# Reading an Interface: A Small Helical Binder on CsbD

Our target is the general stress protein CsbD from Flavobacteriaceae, possibly a single domain of it. Every structure and every verdict here is computed; no binding has been measured.

Target sequence: MEKSNNPQRSQSNTGLENKWDNIKTSYRQKYPNLTEEDVQFREGEFDDMTQRVAERTNRNRDEVRNEIQNWDDNAYEEE

The binder is a 79-residue miniprotein with two helices that matter to us.

Starting binder sequence: SFLSLRERRKRRRKVRRRRRLLDIIITDLRRGKMSPKQRRNQFNIGARKAKKWLKQAKTEEEKRVFRKNLESLKEIAAQ

Modelled complex:
Amino acid sequence: MEKSNNPQRSQSNTGLENKWDNIKTSYRQKYPNLTEEDVQFREGEFDDMTQRVAERTNRNRDEVRNEIQNWDDNAYEEE
Amino acid sequence: SFLSLRERRKRRRKVRRRRRLLDIIITDLRRGKMSPKQRRNQFNIGARKAKKWLKQAKTEEEKRVFRKNLESLKEIAAQ
Repeated sequence: MEKSNNPQRSQSNTGLENKWDNIKTSYRQKYPNLTEEDVQFREGEFDDMTQRVAERTNRNRDEVRNEIQNWDDNAYEEE
Repeated sequence: SFLSLRERRKRRRKVRRRRRLLDIIITDLRRGKMSPKQRRNQFNIGARKAKKWLKQAKTEEEKRVFRKNLESLKEIAAQ
């Protein structure tokens, strides 16, 4: 089953920013080149942070945003 | 109940990941390079996870690991 027909577009950063605060340390375990400073962002600068992470991991920003959006923190912690 | 070798290996990896995640959070908090908002968020995430995982711990070794993490967070809060 594909994840399609999402009634909410992934336009808002609000929920994604909160999710990032929860998962960014687990994310650094997957990408150990990322530093504490790489994953921080000031209010309004989330997109700048995802671009920086993309550059540091040789990915593009869309791939990073999609990985964050689809990150299952419970599966990572509860397995 | 009885656990296979595969299940015991998965459990050990899960506990190791949890310990490393908390160690990273504690290291970041001790370095103090976060904004006040990010620092509060990281502390709260670390404390919540450490308490949760201590309650879920099954062996004395696992409990010792997460108690040590909680003690480190307590020391940070007292500073």

How does it sit? Binder helix 1 lies between two parts of the target. L21, I24 and I25 pack around target T25, S26 and Q29, while K14, R17 and R18 reach the target's tail, Y76 to E79. Further along, D28 pairs with target R28. Helix 2 begins near target F41 and ends near E77, where K49 and W53 make contact. Each step below tests a change on the running best, which is the starting design for now.

## Helix 1 at the target's tail

If we swap in R17E, on binder helix 1, does the binder hold onto the target any differently?

Result: Yes, it is predicted to lose hold, so the running best stays. R17 packed on target Y76, and its backbone hydrogen-bonded to Q29. With E17, the model gives no placement reliable enough to read contacts from. A likely reason is charge: glutamate brings a negative group towards a tail already rich in glutamates.

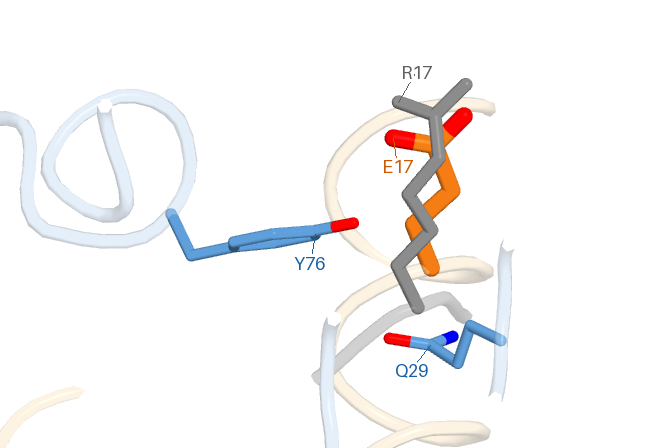
Close-up of R17E, with the old side chain in gray, the new one in orange and target residues Q29 and Y76 in blue. Only one of the repeated predictions is pictured each time, with dashes for its possible hydrogen bonds; a bond that most other predictions lack is treated as absent in the text.

Should K14R and Q56H, one on each binder helix, go into the next round together?

Result: Optional; predicted binding is about the same, and the pair is not carried forward. K14 had a side-chain hydrogen bond to the backbone of target E78 and packed on E79. R14 has no lasting contact in this model, and position 56 has none before or after. The contacts alone don't explain why so little is lost.

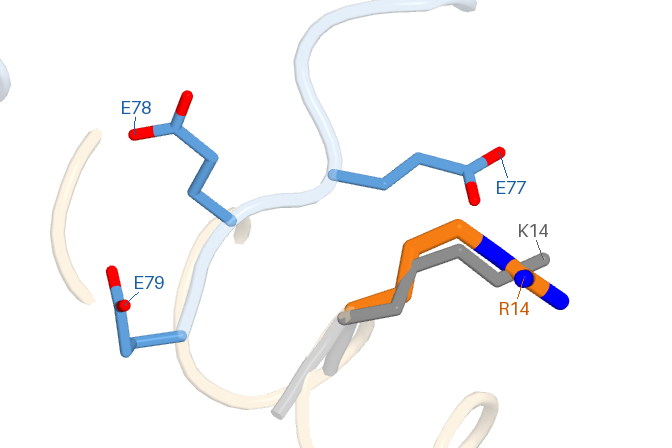
Close-up of K14R, with target residues E77, E78 and E79.

## Where helix 2 begins

Should we prioritize Q38V, near the start of binder helix 2?

Result: No particular reason; predicted binding is about the same, and the running best stays. Q38's side chain hydrogen-bonded to the backbone of target F41. Valine cannot do that, and only grazes K24. Elsewhere, binder K14 gains a salt bridge with E78 and R17 packs on E79, which may offset the loss.

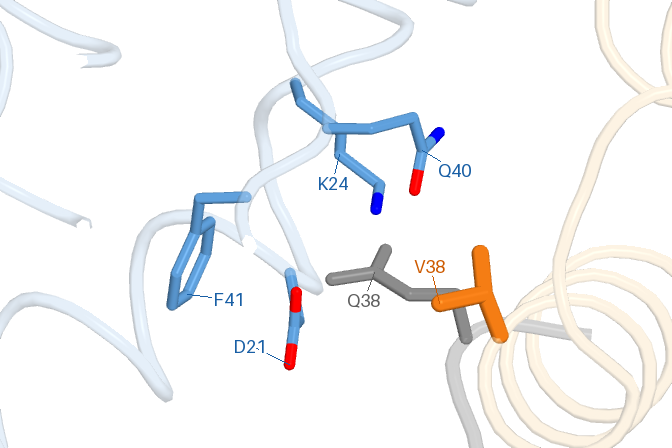
Close-up of Q38V, with target residues D21, K24, Q40 and F41.

Now K14R by itself, on helix 1. Can you tell whether it affects how the binder binds?

Result: It seems to: binding is predicted to improve, and R14 joins the running best. The hydrogen bond to E78's backbone goes, but R14 packs on both E78 and E79. Nearby, R17 gains hydrogen bonds to the backbones of Y76 and E79, and packs on E79. Arginine keeps lysine's positive charge and is larger, which plausibly suits this acidic tail. Why the same change gained nothing alongside H56, the contacts don't say.

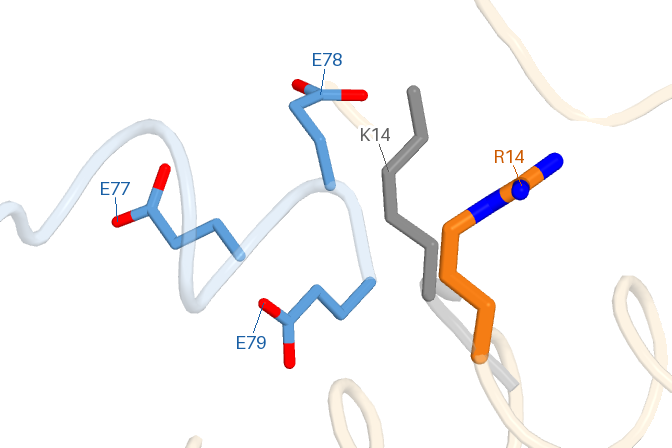
Close-up of K14R on its own, with target residues E77, E78 and E79.

What do Q38R and Q56K, both on helix 2, do to the interaction with the target?

Result: Together they are predicted to tighten it, and both are carried forward. Q38 had been packing on target Q40. R38 forms a salt bridge with D21, hydrogen-bonds to F41's backbone and packs on F41, though it sits near the like-charged K24. K56 forms a salt bridge with E78. Binder N41 gains a hydrogen bond to N22, while R17 loses its contacts with E79. New positive charge beside acidic residues is a reasonable explanation, but this step cannot divide the credit.

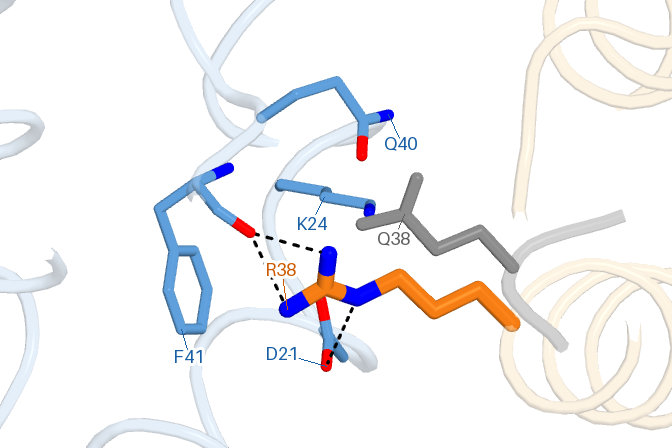
Close-up of Q38R, with target residues D21, K24, Q40 and F41.

## Charges along both helices

If we swap in R31H, at the end of helix 1, and K56E, on helix 2, does the binder hold on any differently?

Result: Yes, it is predicted to lose hold badly, and neither change is kept. R31 had salt bridges with target E36 and E37, and K56 had one with E78; all are gone. R18 also loses its contacts with E77 and E78, and N41 its bond to N22, although R17 gains some at E77 and E79. Losing positive charge opposite glutamates probably hurts, but the two changes came as a pair.

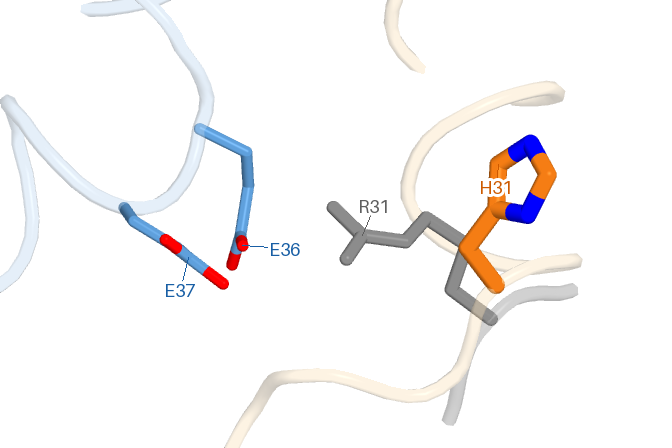
Close-up of R31H, with target residues E36 and E37.

Should D28E, on helix 1, and I45L, on helix 2, go into the next round?

Result: No; together they are predicted to undermine binding severely, and the running best stays. D28 made a salt bridge with target R28 and packed on E36, despite the like charge there. I45 packed on N22. The new model has no dependable placement, so there are no contacts to compare. Glutamate keeps the charge but is longer, which may fit poorly; the blame can't be assigned to either change.

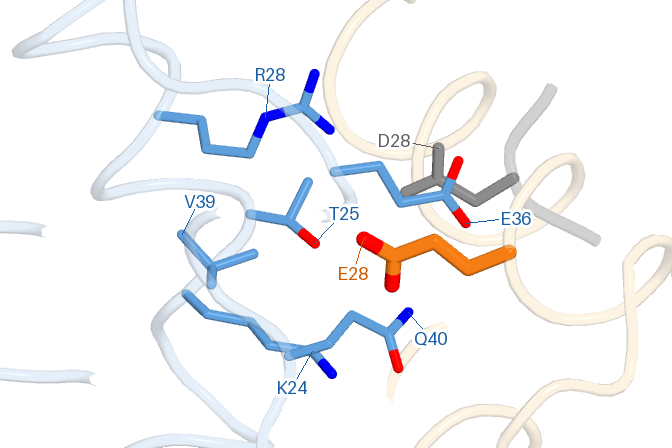
Close-up of D28E, with target residues K24, T25, R28, E36, V39 and Q40.

## The far stretch of helix 2

Should we prioritize W53F, on helix 2?

Result: Yes; binding is predicted to rise, and F53 joins the running best. Both aromatic rings pack on target E77, so the direct contact hardly changes. The differences lie elsewhere: binder K33 gains a salt bridge with E37, and K52 a hydrogen bond to N74. Perhaps the smaller ring lets the neighbors settle better.

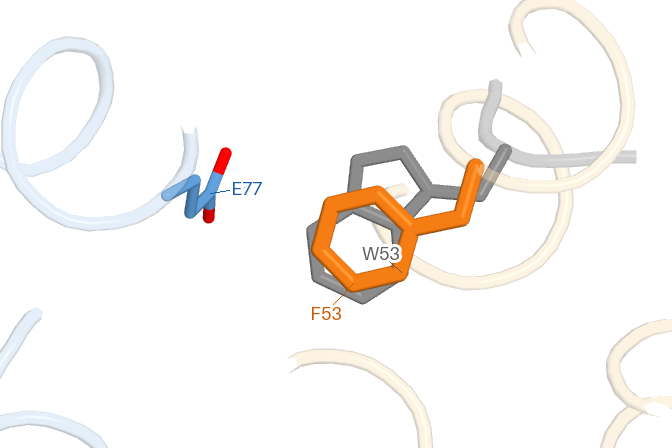
Close-up of W53F, with target residue E77.

Can you tell whether K49N, one turn earlier on helix 2, affects how the binder binds?

Result: It seems to: binding is predicted to weaken greatly, and the change is dropped. K49 formed salt bridges with target D73 and E77. Asparagine carries no charge to replace them, which probably matters here. The model no longer places the binder with any certainty.

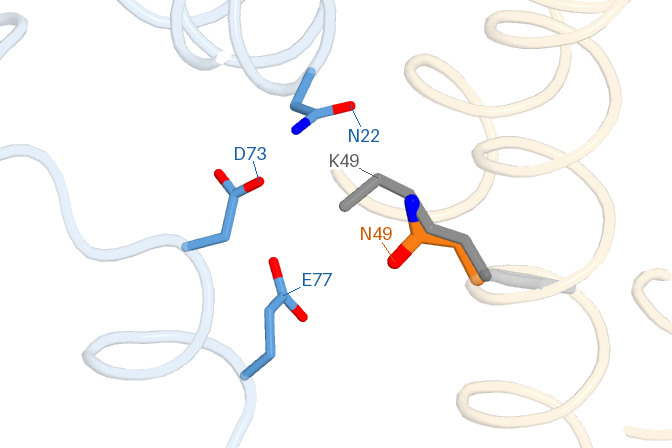
Close-up of K49N, with target residues N22, D73 and E77.

And what does F53I, back at position 53, do to the interaction?

Result: It is predicted to loosen it greatly, so F53 stays. I53 has no lasting contact with the target, where phenylalanine packed on E77. R17 loses its hydrogen bond to Y76 and its salt bridge with E79, and R18 its bond to E77's backbone; K56 gains a salt bridge with E77. Isoleucine is greasy but not aromatic, and the flat ring seems to be what this spot uses.

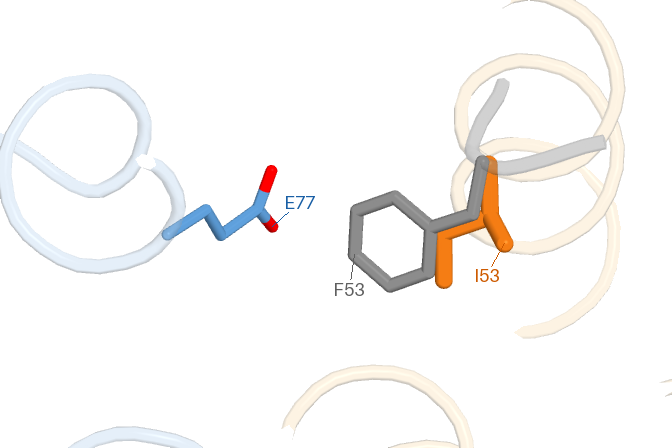
Close-up of F53I, with target residue E77.

## The middle of helix 1 and the loop

If we swap in L21I, midway along helix 1, does the binder hold on any differently?

Result: Yes, it is predicted to hold on better, and I21 is carried forward. L21 packed on target T25 and S26; I21 packs on S26, Q29 and Y76, and neighboring I24 adds R28. There are costs: R17 loses its bonds to Q29 and Y76, and R38 no longer packs on F41. The two side chains are equally greasy but branch differently, so shape is the likely difference.

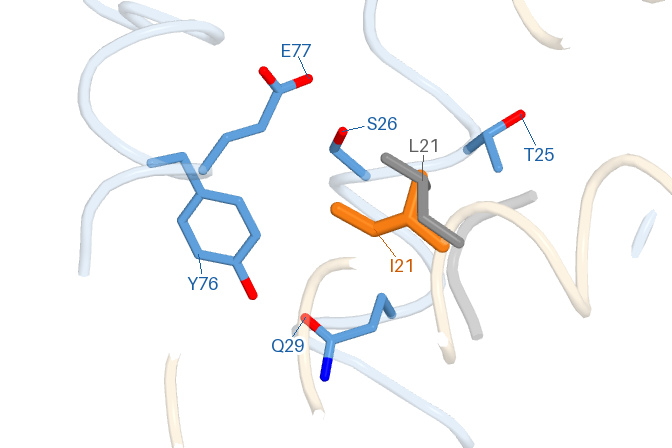
Close-up of L21I, with target residues T25, S26, Q29, Y76 and E77.

Should D28V, on helix 1, go into the next round?

Result: No; it is predicted to undermine binding severely, and D28 stays. V28 still packs on target E36, but the salt bridge with R28 is gone. I21 also loses Q29 and I24 loses R28, while Q42 gains a hydrogen bond to D21's backbone. Valine has no negative charge to offer R28, the likeliest reason for the drop.

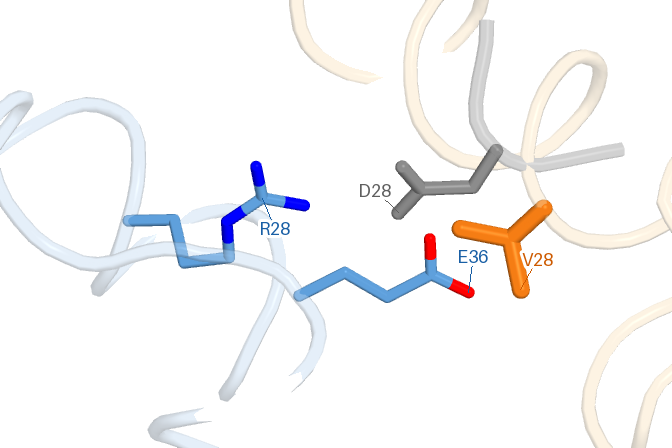
Close-up of D28V, with target residues R28 and E36.

Should we prioritize R11Q, near the start of helix 1?

Result: No particular reason; predicted binding is about the same, and the running best stays. Neither side chain has a lasting contact with the target, so little change is what we might expect.

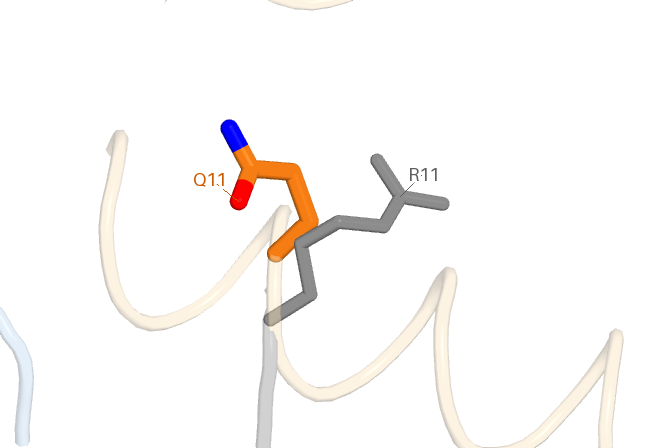
Close-up of R11Q, where no target residue is close enough to be drawn.

Can you tell whether R20A, on helix 1, and M34L, in the loop between the helices, affect binding?

Result: They seem to: binding is predicted to improve, and both are kept. Position 20 only brushes target Q29 either way. M34 made slight contact with E36, while L34 packs on it properly. That makes the loop the more visible difference, but the changes were never separated.

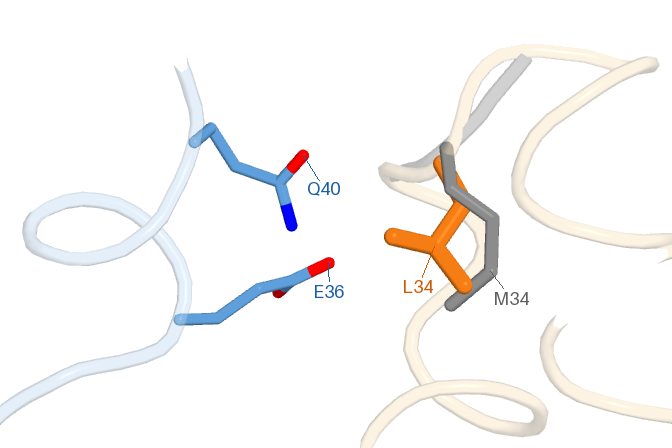
Close-up of M34L, with target residues E36 and Q40.

## Two contact positions, then the outer end of helix 1

What do I21L, on helix 1, and R38Q, on helix 2, do to the interaction?

Result: Together they are predicted to loosen it greatly, so I21 and R38 stay. L21 returns to T25 and S26, giving up Q29 and Y76, and I24 loses R28 and Q29. Q38 trades the bond to F41's backbone for one to Q40. It also removes the like charge near K24, and R17's backbone regains Q29. Poorer packing around position 21 may contribute, but the pair hides each share.

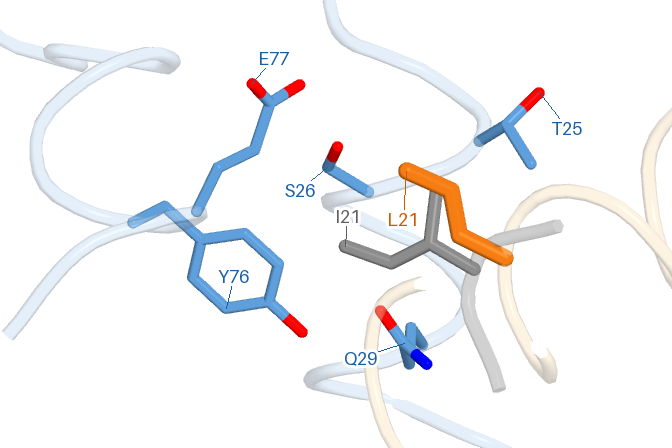
Close-up of I21L, with target residues T25, S26, Q29, Y76 and E77.

If we swap in K10R, near the start of helix 1, does the binder hold on any differently?

Result: Not really; the prediction is about the same, and K10 stays. Neither side chain has a lasting contact with the target, and the positive charge is unchanged.

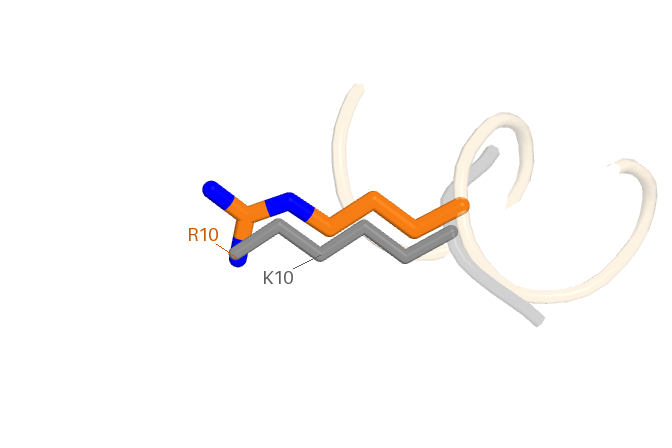
Close-up of K10R, where no target residue is close enough to be drawn.

## What this target wants from a binder

The overall best is the running best after R20A and M34L. It carries K14R, Q38R, Q56K, W53F, L21I, R20A and M34L, and is predicted to bind far better than the start.

Final binder sequence: SFLSLRERRKRRRRVRRRRAILDIIITDLRRGKLSPKRRRNQFNIGARKAKKFLKKAKTEEEKRVFRKNLESLKEIAAQ

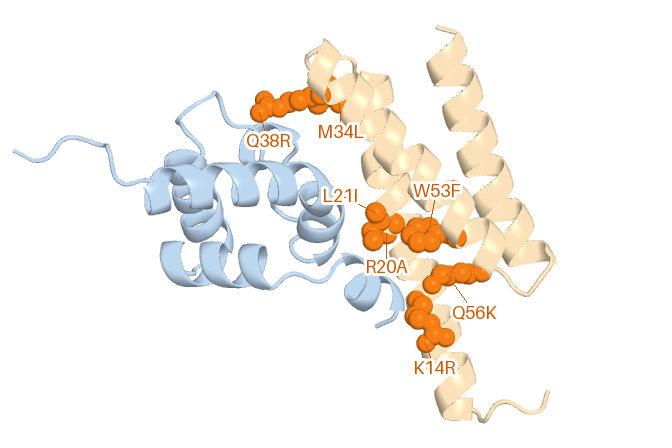
The whole final complex, with the target in pale blue, the binder in pale orange and the side chains that differ from the start as orange spheres.

The predictions favor positive charge facing the target's acidic tail. R14, R17 and R18 on helix 1, and K49, K52 and K56 on helix 2, all meet residues between D73 and E79. Glutamate at 17 and asparagine at 49 each fared worse alone; the evidence at 56 comes only from paired changes.

Position 28 wants a negative charge for target R28. Valine fails there, and the longer glutamate failed alongside I45L, so aspartate is the safe choice. Position 21 favors isoleucine, packed against S26, Q29 and Y76. Position 53 favors an aromatic side chain on E77, with phenylalanine ahead of tryptophan and isoleucine far behind.

Two preferences are less certain. Arginine at 38 and leucine at 34 appear in improved designs, but neither was tested alone. Positions 10 and 11 don't touch the target, and the changes tried there made little difference. What should you avoid? Above all, losing a charge that has an opposite partner on the target, or adding a negative one near its tail.